The target is coiled-coil-helix-coiled-coil-helix domain-containing protein 7 from Plakobranchidae.

Target sequence: MADDKQKHRFCDNQHKKSAYEAAMHFKNPCVKEHQMTMQCLDETGYDRAQCDKFYENYRNCKKFWSWITAERKRKGIKPHLPDPDDREAVKQEYIHLMHQT

Starting nanobody, numbered sequentially along the chain: QVQLQESGGGLVQAGGSLRLTCALSERTSRLRALGWFRQPPGKEREFVASLSLYIGETHYTDSVKGRFTISRDNAENTLYLQMNSLKTEDTAVYYCAAGKRPGLYSAEEVDYWGQGTQVTVSS

Modelled complex:
Amino acid sequence: MADDKQKHRFCDNQHKKSAYEAAMHFKNPCVKEHQMTMQCLDETGYDRAQCDKFYENYRNCKKFWSWITAERKRKGIKPHLPDPDDREAVKQEYIHLMHQT
Amino acid sequence: QVQLQESGGGLVQAGGSLRLTCALSERTSRLRALGWFRQPPGKEREFVASLSLYIGETHYTDSVKGRFTISRDNAENTLYLQMNSLKTEDTAVYYCAAGKRPGLYSAEEVDYWGQGTQVTVSS
């Protein structure tokens, strides 16, 4: 359903959607993992058994980032949840630390 | 460019304590690690301690473990080295160091150096 006024609203909503998507990624470090699980469910007709690995990956992602956030809080490192641009680097440093022990 | 300014060096008796301070410039780069190195008389510059900025992990050379503590004050952009139970072999010029990579365990990994501060431990 589109006319010129609705297209202007869609463009404005695209700016707001981009800000909304940035806010979502700011809050949730596992959005990609969740989307992969949802894509598997959509593709398999919601056959959860065929999607177990994606669900497990999403759950492990949430546990991992909850642990990182708690560790950074304990050590006084802010922000407790890293900003999106830093998350891959922070993840790799923690993975490296875990492999050393 | 990151600029590093050490302070807190001086003369202290063995068994005593000193706290070194390193002020970092307001021109922030994407730093990954901060640390302290020292150069004892007649020796090469050697690693003392490092701090990962992203995960807060610290590392120490064996001879200072349990006696030295590296820490940081984010609000003041300041790095510290608390030195307790000082020994005459801790006598050296101490350098503040910063790196763009997560490890800071050798001089080759250091991207920015301070000017150094003298620590002298008398017996």
């Amino acid at each position: 359903m589109a006319d010129d006024k609705q297209k202007h609203r869609f463009c404005d909503n695209q700016h707001k959607k981009s800000a909304y998507e940035a806010a979502m990624h700011f809050k949730n470090p596992c959005v990609k993992e969740h989307q992969m699980t949802m894509q598997c469910l959509d593709e398999t007709g919601y056959d959860r058994a065929q999607c177990d690995k994606f669900y497990e990956n999403y759950r492990n992602c949430k546990k991992f980032w909850s642990w990182i956030t708690a560790e950074r809080k304990r050590k006084g490192i802010k922000p407790h949840l890293p900003d999106p641009d830093d998350r891959e680097a922070v993840k790799q440093e923690y993975i490296h630390l875990m492999h050393q022990t | 460019q990151v600029q590093l300014q050490e302070s807190g060096g001086g003369l202290v008796q063995a068994g005593g304590s000193l706290r070194l301070t390193c002020a970092l410039s307001e021109r922030t780069s994407r730093l990954r690690a901060l640390g302290w190195f020292r150069q004892p008389p007649g020796k090469e510059r050697e690693f003392v301690a490092s701090l990962s900025l992203y995960i807060g992990e610290t590392h120490y050379t064996d001879s200072v473990k349990g006696r030295f503590t590296i820490s940081r004050d984010n609000a003041e952009n300041t790095l510290y080295l608390q030195m307790n139970s000082l020994k005459t072999e801790d006598t050296a010029v101490y350098y503040c160091a910063a790196g763009k990579r997560p490890g800071l365990y050798s001089a080759e990994e250091v991207d920015y150096w301070g000017q150094g501060t003298q620590v002298t431990v008398s017996s």

The structures and binding outcomes described here are all computed predictions, and none has been measured.

Trial 1 makes the change G56R in the binder's CDR2, and the predicted effect on affinity is severely detrimental. Gly56 only grazes the target's Lys75 and Ile77, and with arginine there the nanobody has no reliable placement. A long cationic side chain beside a lysine may be unwelcome, or the loop may need glycine's backbone freedom.

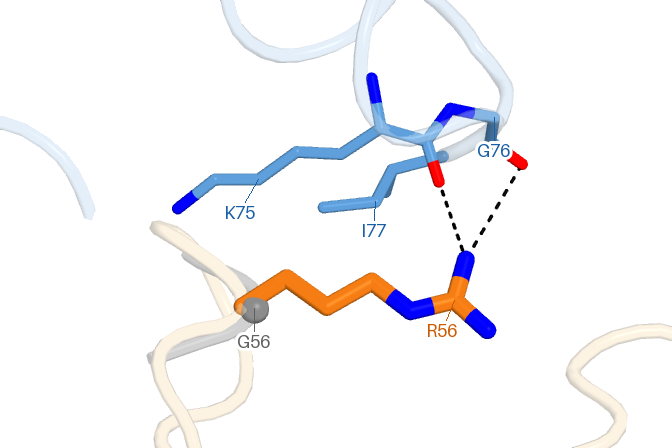
G56R near the target's Lys75, Gly76 and Ile77, with the old side chain gray, the new one orange and target residues blue. Dashes in these pictures mark polar contacts in a single prediction; the text follows the consensus of the predictions, so the two can differ.

Trial 2 combines S52G, I55M and G56M in CDR2, and interaction with the target is predicted to be strongly disfavoured. In the baseline, Ser52 hydrogen-bonds to the target's Glu93, while Ile55 lies against Glu93, Tyr94 and Leu97 and makes a backbone hydrogen bond to Lys75. The variant has no dependable pose, and we cannot divide the blame among its changes.

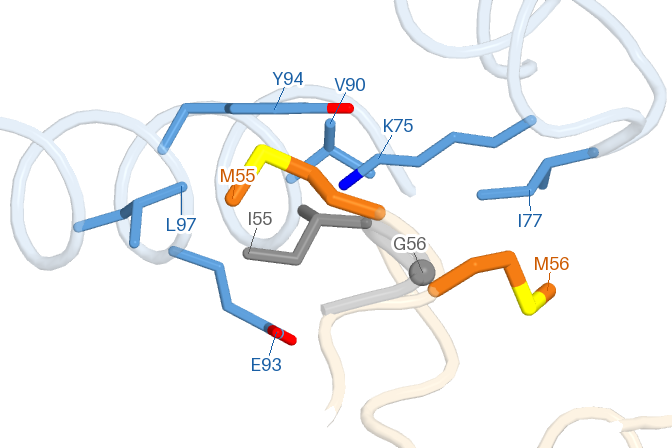
I55M and G56M laid onto the baseline pose, near the target's Lys75, Ile77, Glu93, Tyr94 and Leu97.

Trial 3 is I55P alone, which greatly weakens predicted affinity. No convincing complex forms. Proline removes the backbone NH, constrains the loop and reaches less far than isoleucine, so it could plausibly upset both the main-chain geometry and the packing against the target's Tyr94 and Leu97.

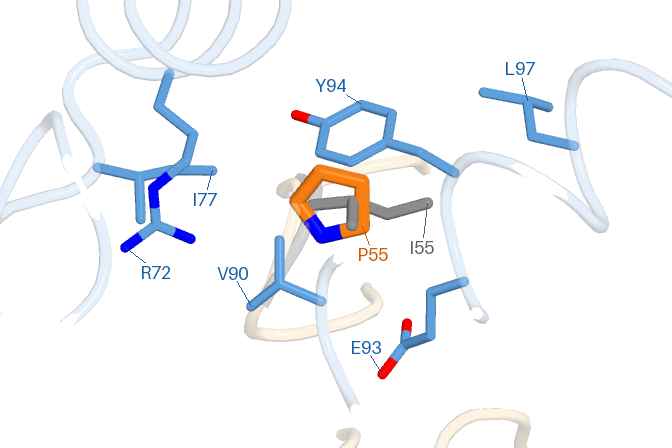
I55P laid onto the baseline pose, among the target's Val90, Glu93, Tyr94 and Leu97.

Trial 4 pairs Y54K with E57L, and the expected effect is a large loss of affinity. The binder's Tyr54 rests on the target's Ala89, Val90 and Glu93, with a backbone hydrogen bond to Arg72. Its Glu57 forms a salt bridge with Lys75 and touches Leu97. Lysine is a poor substitute for a ring on that partly nonpolar surface, but with both residues changed and the pose uncertain, that is only a guess.

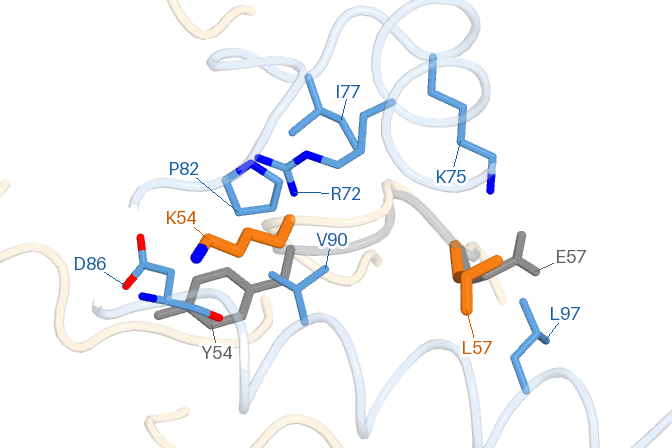
Y54K and E57L laid onto the baseline pose, near the target's Arg72, Lys75, Val90 and Leu97.

Under trial 5, R32K with G56I, modelled binding is heavily disfavoured. Arg32 in CDR1 forms a salt bridge with the target's Glu93, and lysine keeps the charge with a shorter reach. Isoleucine puts a branched side chain where glycine had none. The nanobody finds no settled position, which echoes the earlier changes at 56, though the lysine may contribute.

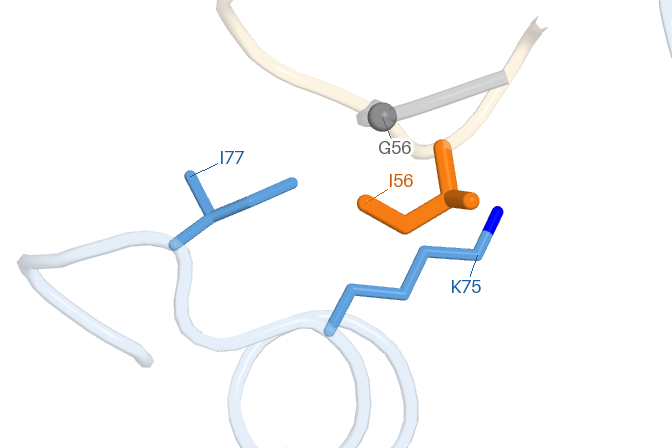
G56I laid onto the baseline pose, beside the target's Lys75 and Ile77.

Trial 6 brings together R32F, S52A and Y54I, and predicted affinity falls sharply. Phenylalanine and alanine cannot make the salt bridge and hydrogen bond that Arg32 and Ser52 offer the target's Glu93, and isoleucine lacks the flat face of Tyr54. No trustworthy pose remains to show which loss matters.

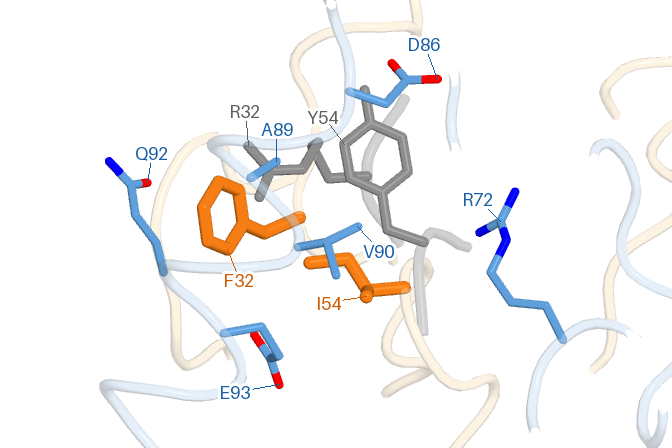
Y54I and R32F with the target's Arg72, Ala89, Val90 and Glu93.

Trial 7 makes Y54K, I55L and E57L, with a strongly detrimental effect on computed affinity. Again the complex is poorly defined. Leucine keeps the hydrophobic character of Ile55 and shifts its branch point, but the other two changes already lost the pose in trial 4, so we learn little about leucine itself.

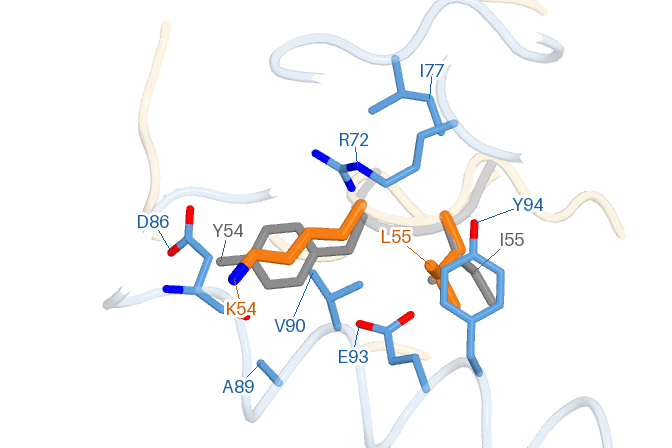
I55L and Y54K laid onto the baseline pose, near the target's Arg72, Val90, Glu93 and Tyr94.

Under trial 8, P102S in CDR3, interaction with the target is expected to be essentially unaffected. Serine sits against the target's Glu93 just as proline does, suggesting that this contact does not need the ring. The baseline keeps Pro102.

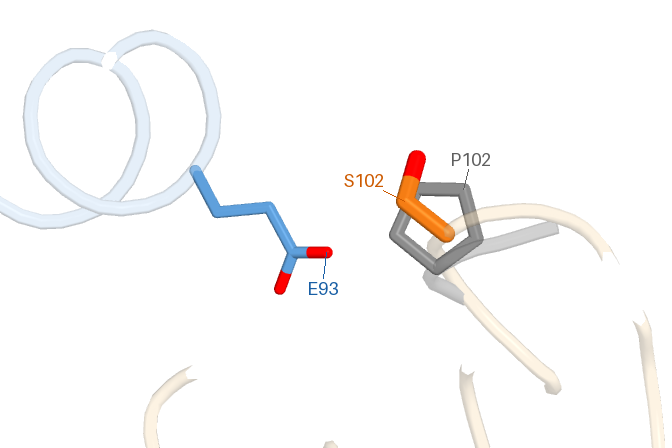
P102S beside the target's Glu93.

Trial 9, I55Y, weakens predicted affinity by a wide margin. The fit of Ile55 against the target's Tyr94 and Leu97 gives way to no credible pose at all. With both proline and tyrosine disfavoured as single changes, I infer that this site selects for shape, and that a large ring may overfill it.

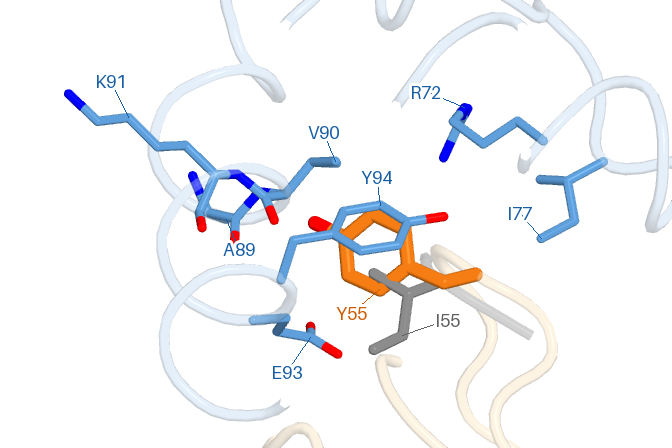
I55Y laid onto the baseline pose, among the target's Ile77, Val90, Glu93 and Tyr94.

Trial 10 is G56Y, and its predicted effect on affinity is very damaging. Glycine's light touch on the target's Lys75 and Ile77 might suggest room to fill, yet the placement becomes unreliable. Tyrosine is neutral, so charge repulsion cannot be the general explanation here. Crowding or backbone strain fits better.

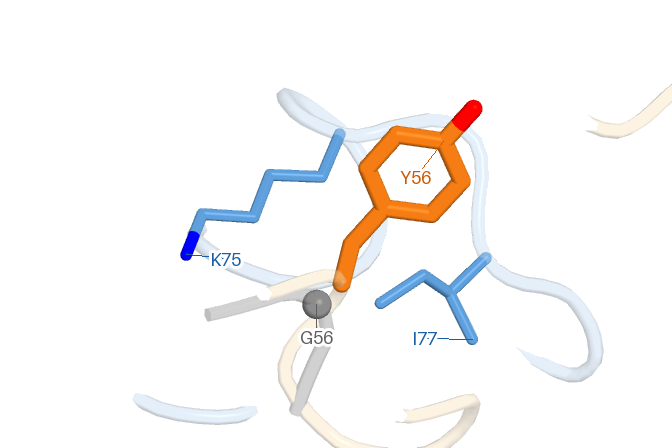
G56Y beside the target's Lys75 and Ile77.

Under trial 11, Y105M in CDR3, modelled binding is favoured. Neither tyrosine nor methionine keeps a consistent contact with the target, so the contacts do not explain the gain, although an indirect effect on the loop is possible. Met105 joins the baseline.

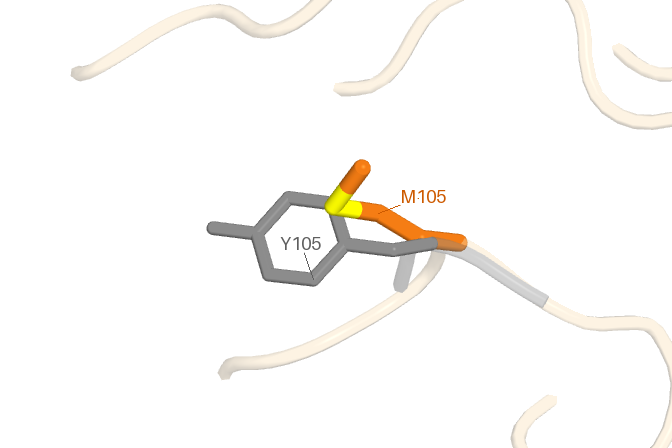
Y105M, with no target residue close enough to be drawn.

Trial 12 combines R30K with G56Q and greatly lowers expected affinity. In this baseline, Arg30 of CDR1 forms a salt bridge with the target's Asp86, which lysine could in principle preserve. The variant has no secure pose. Given the single changes at Gly56, glutamine is the likelier cause, though it is not isolated.

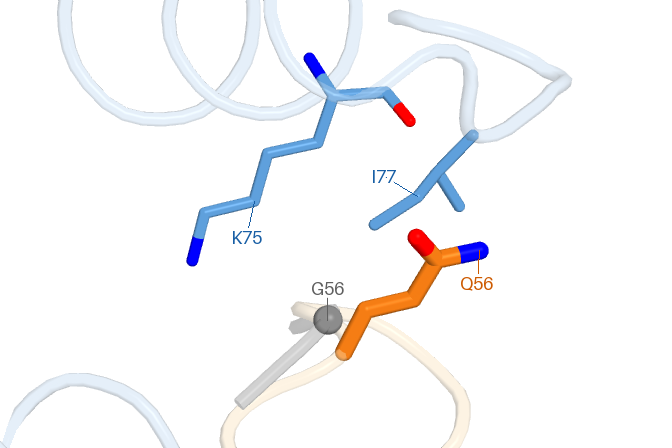
G56Q beside the target's Lys75 and Ile77.

Trial 13 makes E57S and, in CDR3, D111A, and the predicted effect on affinity is beneficial. Ser57 still lies against the target's Leu97 but gives up the salt bridge to Lys75. Position 111 has no lasting contact before or after. Elsewhere the binder loses the salt bridges from Arg30 to Asp86 and from Arg32 to Glu93, along with the Ser52 hydrogen bond. In exchange, Arg32 packs against the target's Ala89, Ser52 against Glu93 and Tyr54 against Asp86.

So those salt bridges appear dispensable. A smaller residue at 57 may let CDR2 settle closer, and removing two negative charges could suit a surface bearing Asp86 and Glu93. Neither change can take the credit alone, and both enter the baseline.

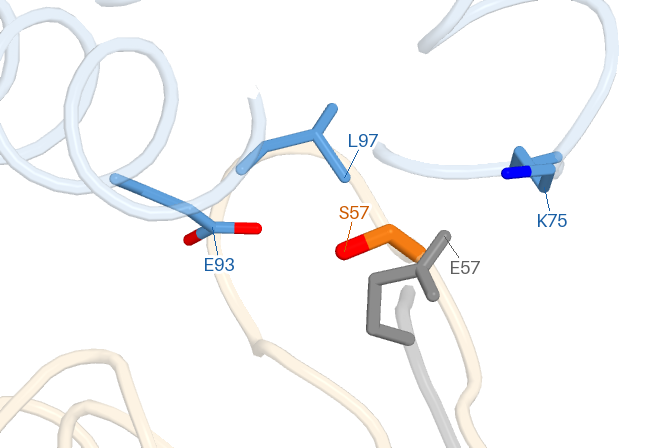
E57S with the target's Lys75, Glu93 and Leu97.

Under trial 14, which makes G56A, H59D and G103S, interaction is predicted to be strongly disfavoured. In the present baseline, Gly56 makes backbone hydrogen bonds to the target's Lys75 and Glu93. His59 of CDR2 hydrogen-bonds to and leans on the target's Gln100, and Gly103 of CDR3 just brushes His96. The variant cannot be placed with confidence. Even a methyl group may disturb so closely held a backbone at 56, but the other changes could also be responsible.

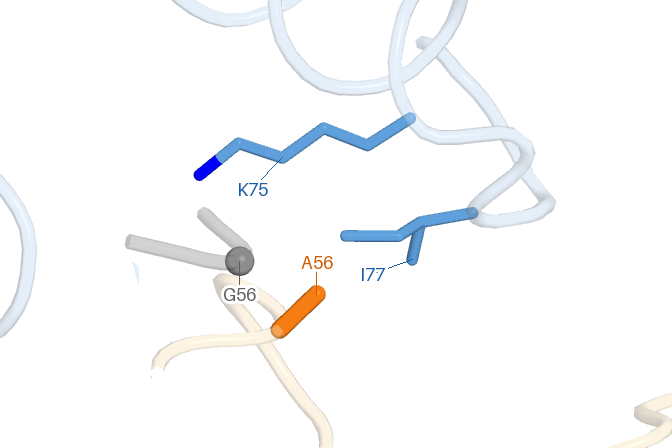
G56A beside the target's Lys75 and Ile77.

Trial 15, G56Q with G103H, substantially weakens computed affinity. Both glycines gain side chains, one at the hydrogen bonds to the target's Lys75 and Glu93, the other next to His96, and no clear pose emerges. Position 103 is never changed alone, so the case against altering it is weaker than for 56.

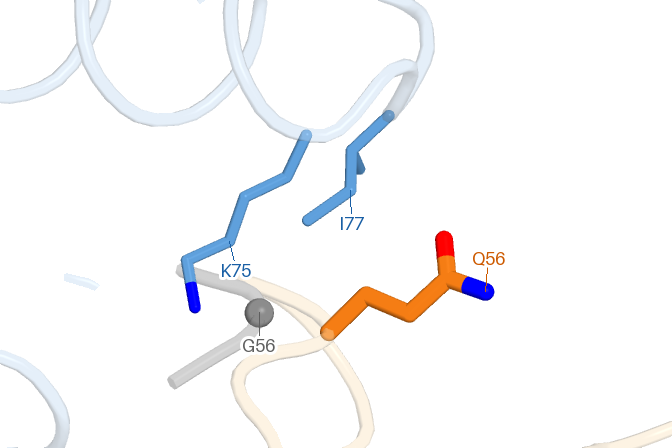
G56Q with the target's Lys75 and Ile77.

Trial 16 pairs I55F with S57R, and the expected effect on affinity is severely detrimental. Ile55 now nestles among the target's Trp67, Ile68, Val90, Glu93 and Tyr94, with a backbone hydrogen bond to Glu93, while Ser57 meets Leu97. Enlarging both leaves the binding mode unresolved. Phenylalanine may overfill the pocket, as tyrosine seemed to, and arginine would add positive charge near the target's Lys75.

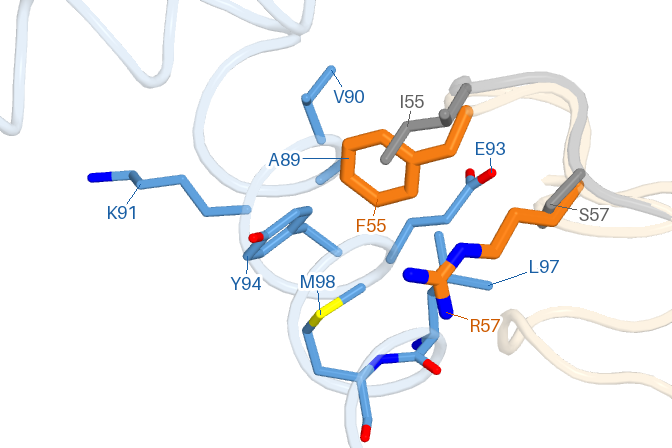
I55F and S57R laid onto the baseline pose, near the target's Val90, Glu93, Tyr94 and Leu97.

Under trial 17, R30S with S52G and K100S, predicted binding is favoured. The binder's positions 30 and 100 have no persistent target contact in either form. Gly52 only skims the target's Glu93, where serine packed against it, and Pro102 gains a contact with Gln92. Trimming these side chains may let the loops seat better, but the contacts give no firm explanation. S52G was also in trial 2, so that loss more likely came from positions 55 and 56, although the baseline was different. All three changes are carried forward.

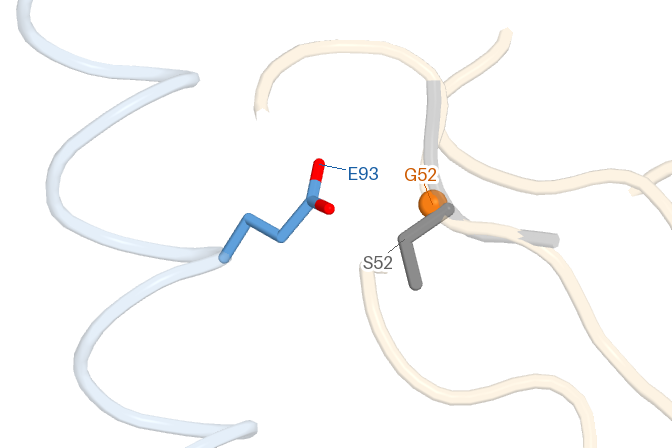
S52G beside the target's Glu93.

Trial 18, M105H, leaves expected affinity about where it is. Met105 hardly reaches the target's Gln100, whereas histidine packs against His96 and Gln100 and hydrogen-bonds to the latter. The added contacts bring no clear gain, perhaps because they only replace interactions with water. The baseline keeps methionine.

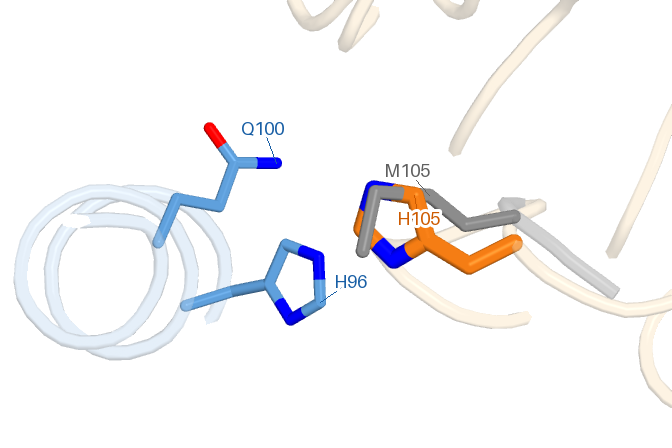
M105H with the target's His96 and Gln100.

The best design is therefore the one from trial 17, carrying R30S, S52G, E57S, K100S, Y105M and D111A. It is predicted to bind far better than the starting nanobody, with a confidently modelled interface.

Final sequence: QVQLQESGGGLVQAGGSLRLTCALSERTSSLRALGWFRQPPGKEREFVASLGLYIGSTHYTDSVKGRFTISRDNAENTLYLQMNSLKTEDTAVYYCAAGSRPGLMSAEEVAYWGQGTQVTVSS

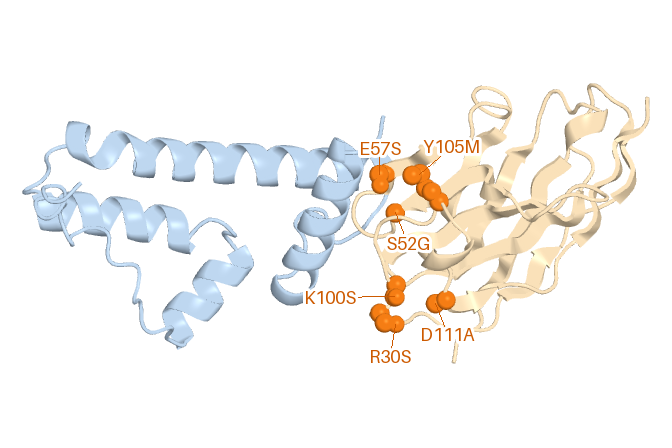
The final complex, with the target pale blue, the binder pale orange and side chains that differ from the start as orange spheres.

What the predictions favour against this target is a closely fitted CDR2. The target's helical Glu93 is the hub, making backbone hydrogen bonds with the binder's Leu53 through Ser57, while Arg72 and Lys75 hold the backbone at Tyr54 and Gly56. Position 55 favours isoleucine, a branched aliphatic side chain seated among the target's Trp67, Ile68, Glu71, Val90 and Tyr94. Position 56 favours glycine. Tyr54 spreads its ring over the target's Asp86, Ala89 and Val90 and is worth keeping, though it is never changed alone. A small polar serine suits 57, where it hydrogen-bonds to Glu93 and packs against Leu97.

Around this core, the binder's Arg32 meets the target's Ala89, His59 meets Gln100, and Pro102 lies against Gln92, Glu93 and His96. CDR3 is more forgiving, accepting serine at 102 and methionine or histidine at 105. The predictions argue against any side chain at 56 and against proline or aromatic rings at 55. They also give little reason to protect the starting salt bridges or to add peripheral contacts for their own sake.